# Tuning an antibody against RecX, mutant by mutant

An arginine reaches out from a helix of the bacterial protein RecX and forms a salt bridge with a glutamate on our starting antibody. Around it lies a largely helical site that mixes hydrophobic and polar side chains.

The RecX sequence: MCRGITSIPPRTKKVESKTKRSSASAAYAAALRLLTRRGYAEAEITGRLGDKGFSAEDTASALSRCRALGYLDDTHFAEQRALALLRNGRAVGRRACLDLRHRGIAAELAAAAVAAAENEHPPHELLRAQLARRYPHFDYATADAASRRRIINFFLRRGFELPLVLNILHAEKDNRS

The starting antibody Fv: VH: EVQLVQSGAEVKKPGASVKVSCKASGYTFTEGLIYWVRQAPGQGLEWIGEILIEFNIKNFNEKFKSRATLTVDTSTSTAYLELSSLRSEDTAVYYCARSIRMDYWGQGTLVTVSS VL: DIQMTQSPSSLSASVGDRVTITCKASQNISNYLAWFQQKPGKAPKGLIYSADNLQSGVPSRFSGSGSGTDFTLTISSLQPEDFATYYCQQRSSTPLTFGQGTKVEIK

Modelled complex:
Amino acid sequence: MCRGITSIPPRTKKVESKTKRSSASAAYAAALRLLTRRGYAEAEITGRLGDKGFSAEDTASALSRCRALGYLDDTHFAEQRALALLRNGRAVGRRACLDLRHRGIAAELAAAAVAAAENEHPPHELLRAQLARRYPHFDYATADAASRRRIINFFLRRGFELPLVLNILHAEKDNRS
Amino acid sequence: EVQLVQSGAEVKKPGASVKVSCKASGYTFTEGLIYWVRQAPGQGLEWIGEILIEFNIKNFNEKFKSRATLTVDTSTSTAYLELSSLRSEDTAVYYCARSIRMDYWGQGTLVTVSS
Amino acid sequence: DIQMTQSPSSLSASVGDRVTITCKASQNISNYLAWFQQKPGKAPKGLIYSADNLQSGVPSRFSGSGSGTDFTLTISSLQPEDFATYYCQQRSSTPLTFGQGTKVEIK
Repeated sequence: MCRGITSIPPRTKKVESKTKRSSASAAYAAALRLLTRRGYAEAEITGRLGDKGFSAEDTASALSRCRALGYLDDTHFAEQRALALLRNGRAVGRRACLDLRHRGIAAELAAAAVAAAENEHPPHELLRAQLARRYPHFDYATADAASRRRIINFFLRRGFELPLVLNILHAEKDNRS
Repeated sequence: EVQLVQSGAEVKKPGASVKVSCKASGYTFTEGLIYWVRQAPGQGLEWIGEILIEFNIKNFNEKFKSRATLTVDTSTSTAYLELSSLRSEDTAVYYCARSIRMDYWGQGTLVTVSS
Repeated sequence: DIQMTQSPSSLSASVGDRVTITCKASQNISNYLAWFQQKPGKAPKGLIYSADNLQSGVPSRFSGSGSGTDFTLTISSLQPEDFATYYCQQRSSTPLTFGQGTKVEIK
């Protein structure tokens, strides 16, 4: 499915000049090369090793070793990824959860990581900051329909919920002295 | 003046569907937001969902999302709530309300689900 | 889901009394809180939006305050028409949730 159609042929050879690498240590070395660049979810490493043609057994062995040495930690990955998504204005709420789920994080872990990130960075503060930065002159009552639709959908696609979006888009007109 | 007039009371069997209407007048319906809220006898208020009519953007309480449908007919300025797979605990007065401030409410529609 | 907890569940008061009802949110909702009044057999009526703004036509004896998690509805001098059930509602996140209600009765 996710692996290429090329199998990793086990092969008996008279000479090892075209040696096929299908071993736990080779899978571990491949995992280490990935992990030196950034953190990964376990499912991401599994997919990358599968794409390189390593067997499920060799991949599992490599992951177990990386986990035991502290190089893989889905809890820490989820926490850091959720914070980055919120801080960079890329996603909140369900959208942030879906990002983590897509990377293979368990549902409960994804939900906990996003909840913790939202406790530190409340969505209403993030939305207000993004609105002020990206649309500093927007006024809902005087904007045309195309602008209202564009801006509402911009925030909805990032996982902000319609009640909050409407609350904030309407509230800036209540700032007059 | 702003007015929301809802359809009459309904009696349904478990497993049936009900469709409650909410006809609006006195404002520009297509620029409006309609909320749906229900109240079981002797109980508090429960939000079902909302529709931002101009852009056909809908938002649901997850509890109802698989069974509730929100539609509008802009030619008659009427919003509809349809709730399917009815159960006895769906017995309630169903209200529509308009604007982000929920300043105007319909009179309510009693839906009774009895076996 | 954000749980909204009202206190008290009911109270008895006399005409002219100052009445205070509190509403606590299970997490920060900024000022996205509304108050409603409901009399028996009637639809709810909006009183206050955004924590402290009176809806049009609402008497000035009603006031709201608070932000974050703790909110208050105050009736400065209770009138006969004010005997009703009062609900708070958070409007910060889905599902939009109401408090369980506070019934204000004649002493």

All structures and binding effects here are computed estimates that only experiments could confirm. Antibody residues carry the prefix VH or VL and are numbered sequentially along each chain. Residues without a prefix belong to RecX.

## 1. VL S30->Y and VL L96->Y

VL S30, in CDR-L1, rests against H124, while VL L96, in CDR-L3, lies on P163. What is the expected effect of making both tyrosine?

Result: Predicted binding is about the same, so we keep the starting design.

The antibody adopts a different pose, in which VL Y30 has no lasting contact and VL Y96 only grazes T36. A tie in another pose says little about how tyrosine suits the original site.

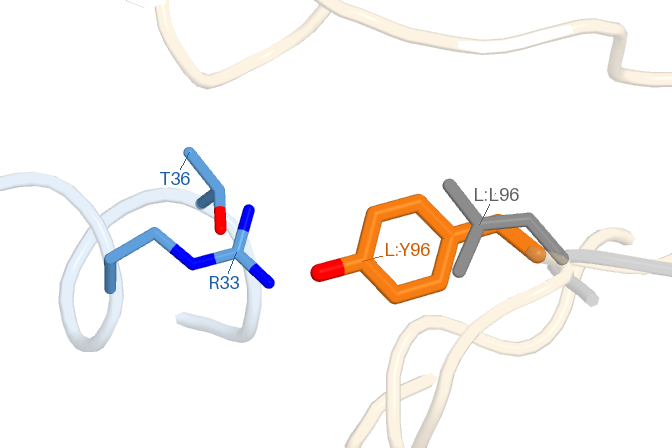
VL L96->Y near R33 and T36, with the old binder laid onto the new pose, the old side chain gray, the new one orange and RecX residues blue. These views use one predicted model apiece and draw its polar contacts as dashes; a bond that most other predictions lack is treated as absent in the text.

## 2. VL Y32->L

VL Y32, in CDR-L1, touches H124, L164 and N167 and hydrogen-bonds to R128. Does leucine tighten or loosen the modelled complex?

Result: It loosens the complex, and the mutation is dropped.

No reliable pose emerges, so we cannot read new contacts. Leucine lacks both the flat ring and the hydroxyl, which probably suit this partly polar surface.

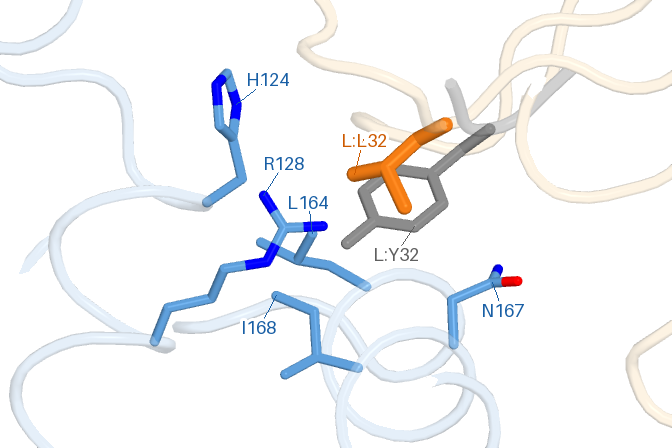
VL Y32->L with H124, R128, L164, N167 and I168.

## 3. VL T94->S

VL T94, in CDR-L3, hydrogen-bonds to E161 through its backbone. Does serine raise predicted binding?

Result: It does, and this mutant becomes the best design so far.

VL S94 makes the same bond, so the contacts do not explain the gain. Shedding a methyl group may let the loop settle more comfortably.

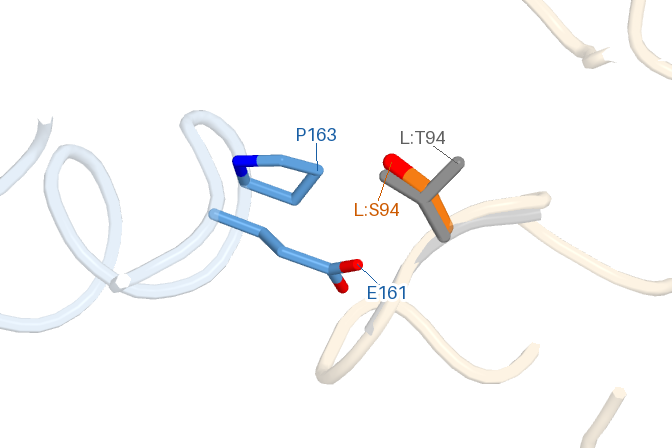
VL T94->S with E161 and P163.

## 4. VL S30->D and VL R91->E

VL S30 sits against H124, and the backbone of VL R91, in CDR-L3, hydrogen-bonds to N167. Is an acid at both positions an improvement on the best design so far?

Result: No, it is a large predicted step backward, and both are discarded.

The contacts look richer and do not account for the loss. VL D30 keeps H124 and adds a salt bridge to R128, while VL E91 retains the backbone bond. VH F55 also gains a backbone bond to R149, and VL Y32 reaches I168. Stripping water from the new acids may cost more than they repay, though neither can be blamed individually.

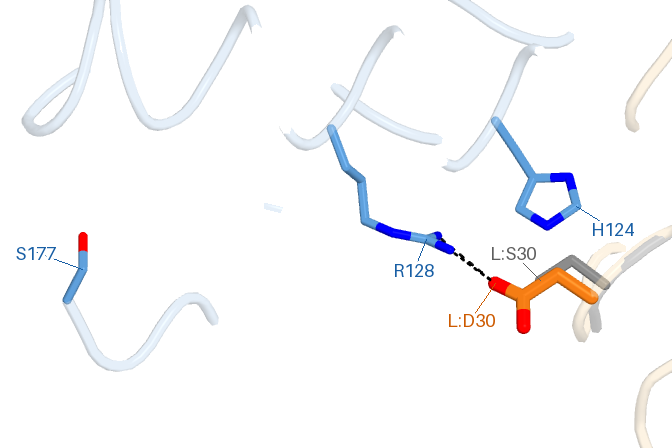
VL S30->D with H124, R128 and S177.

## 5. VH L33->W and VH E54->V

VH L33, in CDR-H1, leans on L166, and VH E54, in CDR-H2, forms the salt bridge with R148. Do tryptophan and valine make a better predicted binder?

Result: No, a much poorer one, and we keep neither.

The mutant has no dependable pose. Valine cannot pair with arginine, and tryptophan may be too bulky beside L166. Either or both could be responsible.

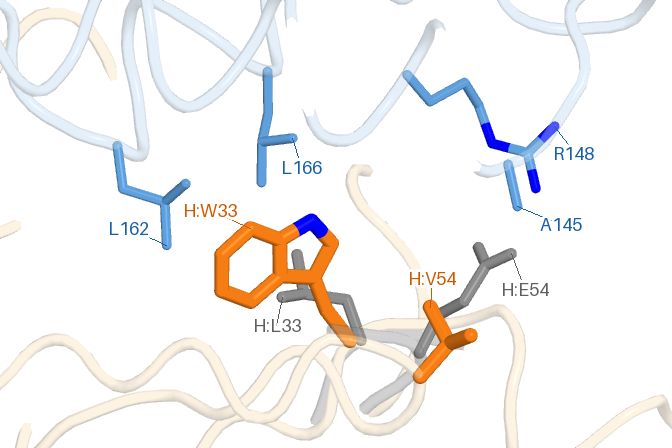
VH L33->W and VH E54->V laid onto the earlier design's pose, with A145, R148, L162 and L166.

## 6. VL R91->N and VL S92->Y

VL R91 has its backbone bond to N167, while neighboring VL S92 just brushes L164 and N167. With asparagine and tyrosine here, is the antibody predicted to bind more or less avidly?

Result: More avidly, it seems, and both mutations join the best design so far.

VL N91 preserves the backbone bond. VL Y92 lies against H124 and L164 and hydrogen-bonds to both the side chain and backbone of H124. VH I100, in CDR-H3, also picks up N167. The ring plausibly fills space that serine leaves empty, but replacing the arginine could matter too.

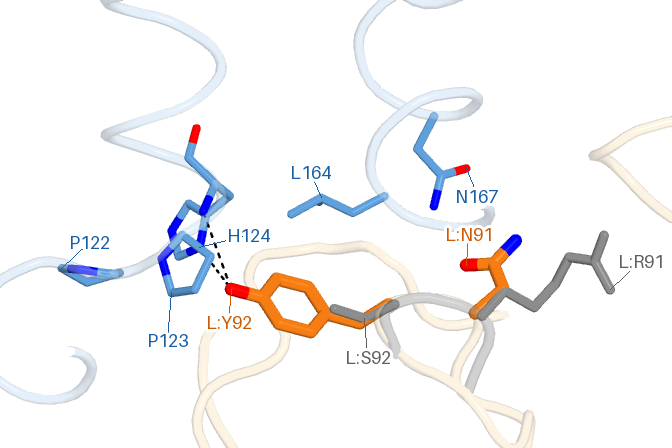
VL S92->Y and VL R91->N with P122, P123, H124, L164 and N167.

## 7. VL Y32->H and VL N91->R

VL Y32 now hydrogen-bonds to R128 and touches L164 and N167, while VL N91 holds N167 through its backbone. What should we expect from histidine at the first position and a return to arginine at the second?

Result: The pair is expected to diminish binding and is set aside.

VL H32 still touches L164 and N167 and gains a hydrogen bond to N167, but loses R128. VL R91 keeps the backbone bond. Like leucine, histidine lacks tyrosine's long reach to R128, which may matter, although the restored arginine could share the blame.

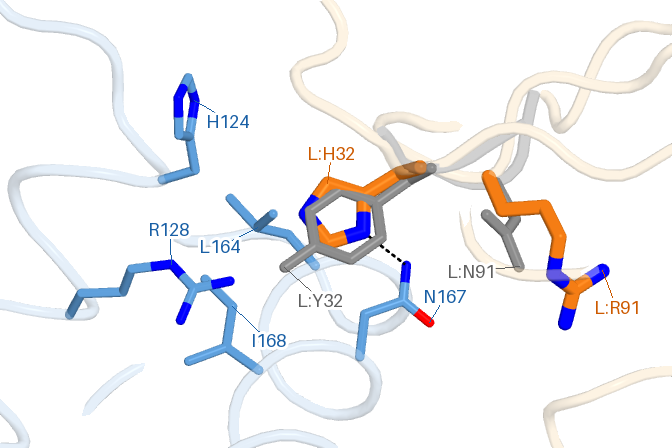
VL Y32->H and VL N91->R with H124, R128, L164, N167 and I168.

## 8. VL Y92->V

VL Y92 hydrogen-bonds to H124 and covers both H124 and L164. Does valine tighten or loosen the modelled complex?

Result: Neither; the model binds about as well, and tyrosine stays.

VL V92 gives up H124 but still touches L164 and forms a backbone-to-backbone hydrogen bond with it. The H124 bonds therefore look replaceable, and contact with L164 may be the more useful shared feature.

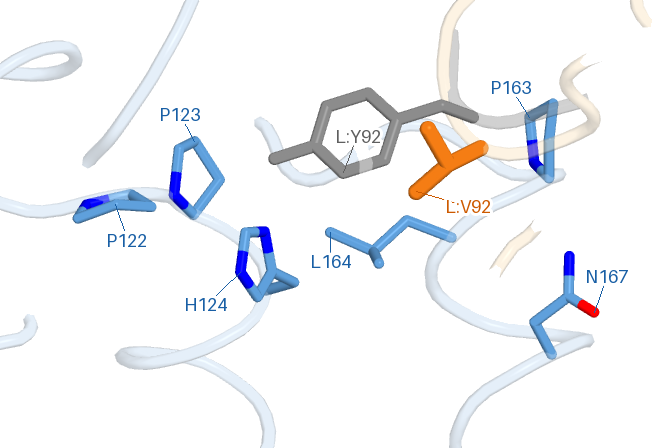
VL Y92->V with P122, P123, H124, P163, L164 and N167.

## 9. VH F55->Y

VH F55, in CDR-H2, nestles among A145, R148, R149 and I152. Does adding a hydroxyl raise predicted binding?

Result: It doesn't; it lowers it sharply, so phenylalanine stays.

The pose shifts, VH Y55 retains only R149, and the salt bridge from VH E54 to R148 disappears. Alanine, isoleucine and the arginines' carbon stems probably form a snug, nonpolar seat with no room for a hydroxyl.

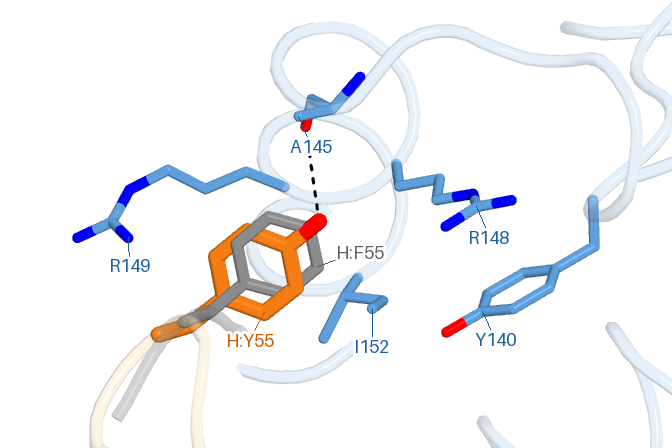
VH F55->Y with Y140, A145, R148, R149 and I152.

## 10. VL Y92->R

We return to VL Y92, which rests on L164 and H124 and hydrogen-bonds to the latter. Is arginine an improvement on the best design so far?

Result: No, the model takes a big step backward, and the mutation is rejected.

VL R92 only skims P123, P163, L164 and N167. VL N91 gains a hydrogen bond to N167, but VH R101 loses a salt bridge with D174 and VL S93 loses a hydrogen bond to E161. Unlike tyrosine or valine, a flexible, charged side chain seems poorly matched to this patch of prolines and leucine.

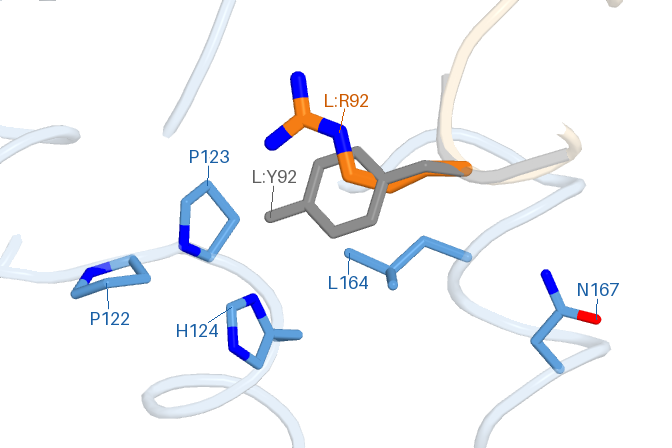
VL Y92->R with P122, P123, H124, L164 and N167.

## 11. VL N31->K

VL N31, in CDR-L1, makes no lasting contact with RecX. Does lysine make a better predicted binder?

Result: Yes, and this mutant becomes the best design so far.

VL K31 makes no lasting contact either. Elsewhere, VH I100 gains E172, while VH R101 loses its salt bridge with D174. Any benefit is probably indirect, perhaps through overall charge or loop shape, and the contacts do not settle it.

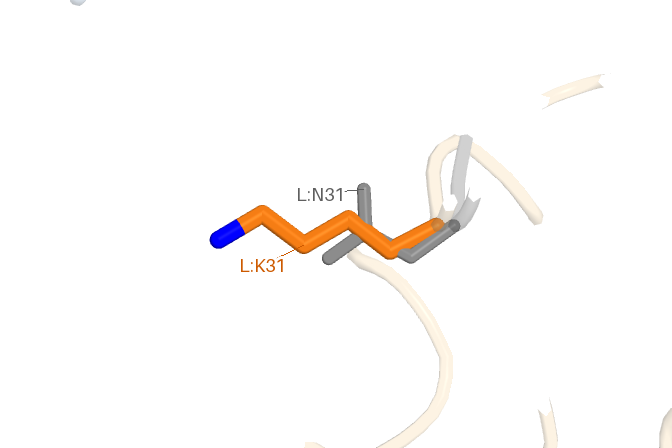
VL N31->K, with no RecX residue close enough to draw.

## 12. VH I34->M and VH N56->D

Neither VH I34, in CDR-H1, nor VH N56, in CDR-H2, holds a steady contact with RecX. With methionine and aspartate, is predicted binding more or less avid?

Result: Less avid, it seems, and neither is carried forward.

The new side chains also stay out of contact, but VH I100 lets go of E172. The effect looks indirect, and this pair alone cannot tell us which mutation causes it.

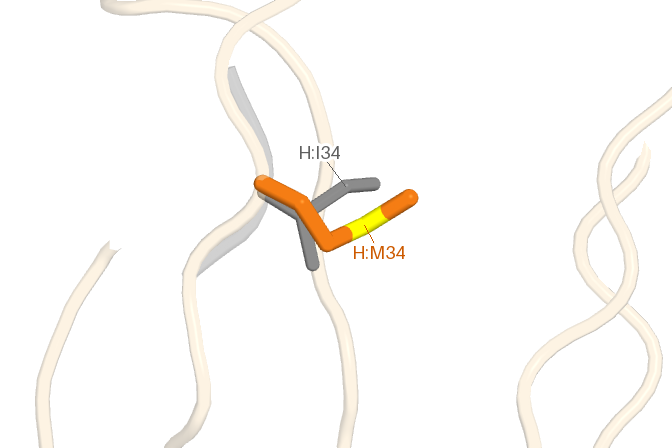
VH I34->M, with no RecX residue close enough to draw.

## 13. VL N91->F

VL N91 hydrogen-bonds to N167 through its backbone. What is the expected effect of phenylalanine?

Result: It is expected to diminish binding greatly, so asparagine stays.

VL F91 touches N167, but the backbone bond is gone and the pose shifts. VH I100 loses E172, VL S30 loses a hydrogen bond to R128, and VL S93 loses its bond to E161. Arginine, glutamate and asparagine all preserve the backbone bond, so the broad, rigid ring probably pushes the loop out of place.

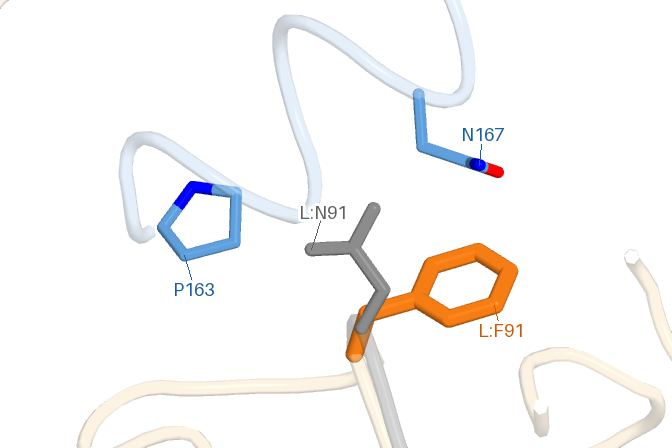
VL N91->F with P163 and N167.

## 14. VH I34->M

VH I34 has no steady contact with RecX, and this time it changes alone. Does methionine tighten or loosen the modelled complex?

Result: It loosens the complex, and isoleucine stays.

VH M34 makes no lasting contact, and VH I100 again loses E172. This mutation is thus enough to cause a predicted loss without VH N56->D. Isoleucine may help support the neighboring loops from within the antibody.

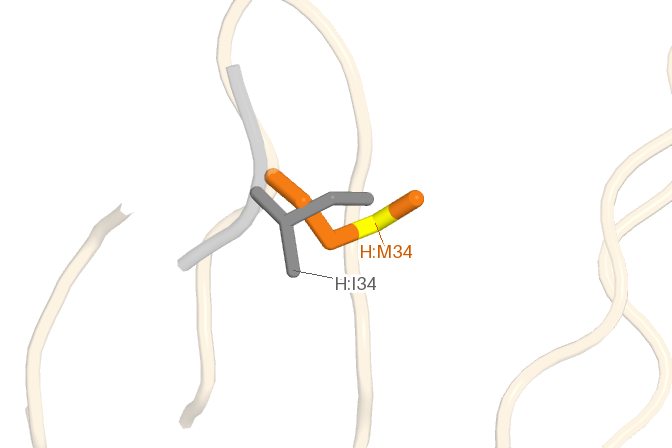
VH I34->M on its own, with no RecX residue close enough to draw.

## What RecX wants from a binder

The best design overall is mutant 11, carrying VL N31->K, VL R91->N, VL S92->Y and VL T94->S. It is predicted to bind far better than the start, with moderate confidence in the modelled interface.

Its sequence: VH: EVQLVQSGAEVKKPGASVKVSCKASGYTFTEGLIYWVRQAPGQGLEWIGEILIEFNIKNFNEKFKSRATLTVDTSTSTAYLELSSLRSEDTAVYYCARSIRMDYWGQGTLVTVSS VL: DIQMTQSPSSLSASVGDRVTITCKASQNISKYLAWFQQKPGKAPKGLIYSADNLQSGVPSRFSGSGSGTDFTLTISSLQPEDFATYYCQQNYSSPLTFGQGTKVEIK

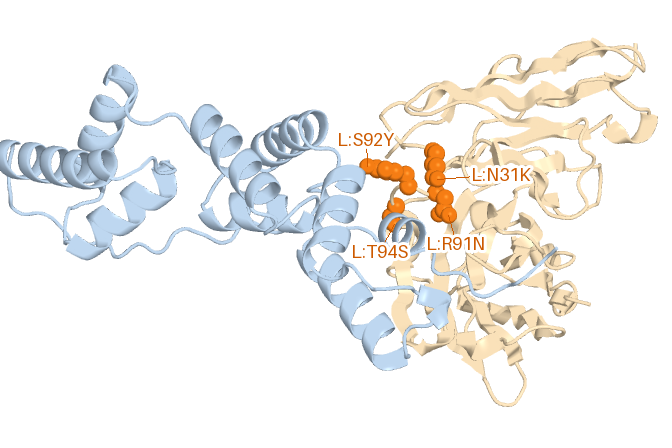
The final complex, with RecX pale blue, the antibody pale orange and side chains that differ from the start as orange spheres.

On the heavy chain, the predictions favor a plain aromatic ring at VH F55, seated among A145, R148, R149 and I152, beside the VH E54 salt bridge to R148. Aliphatic VH L33, VH I57 and VH I100 cover the leucine patch of L156, L162 and L166, and VH R101 pairs with E172. Of these, only VH F55 is tested alone.

On the light chain, they favor VL Y32 reaching R128, and tyrosine or valine at VL 92 against L164. Small polar residues, VL N91 and VL S94, suit the loop whose backbone bonds to N167 and E161. Away from direct contact, lysine is preferred at VL 31 and isoleucine at VH 34.

The predictions argue against a hydroxyl on VH F55, leucine at VL 32, phenylalanine at VL 91 and arginine at VL 92. They also disfavor acids at VL 30 and VL 91 together, and VH W33 combined with VH V54. Side chains that preserve the pose appear to matter more to this site than extra contacts do.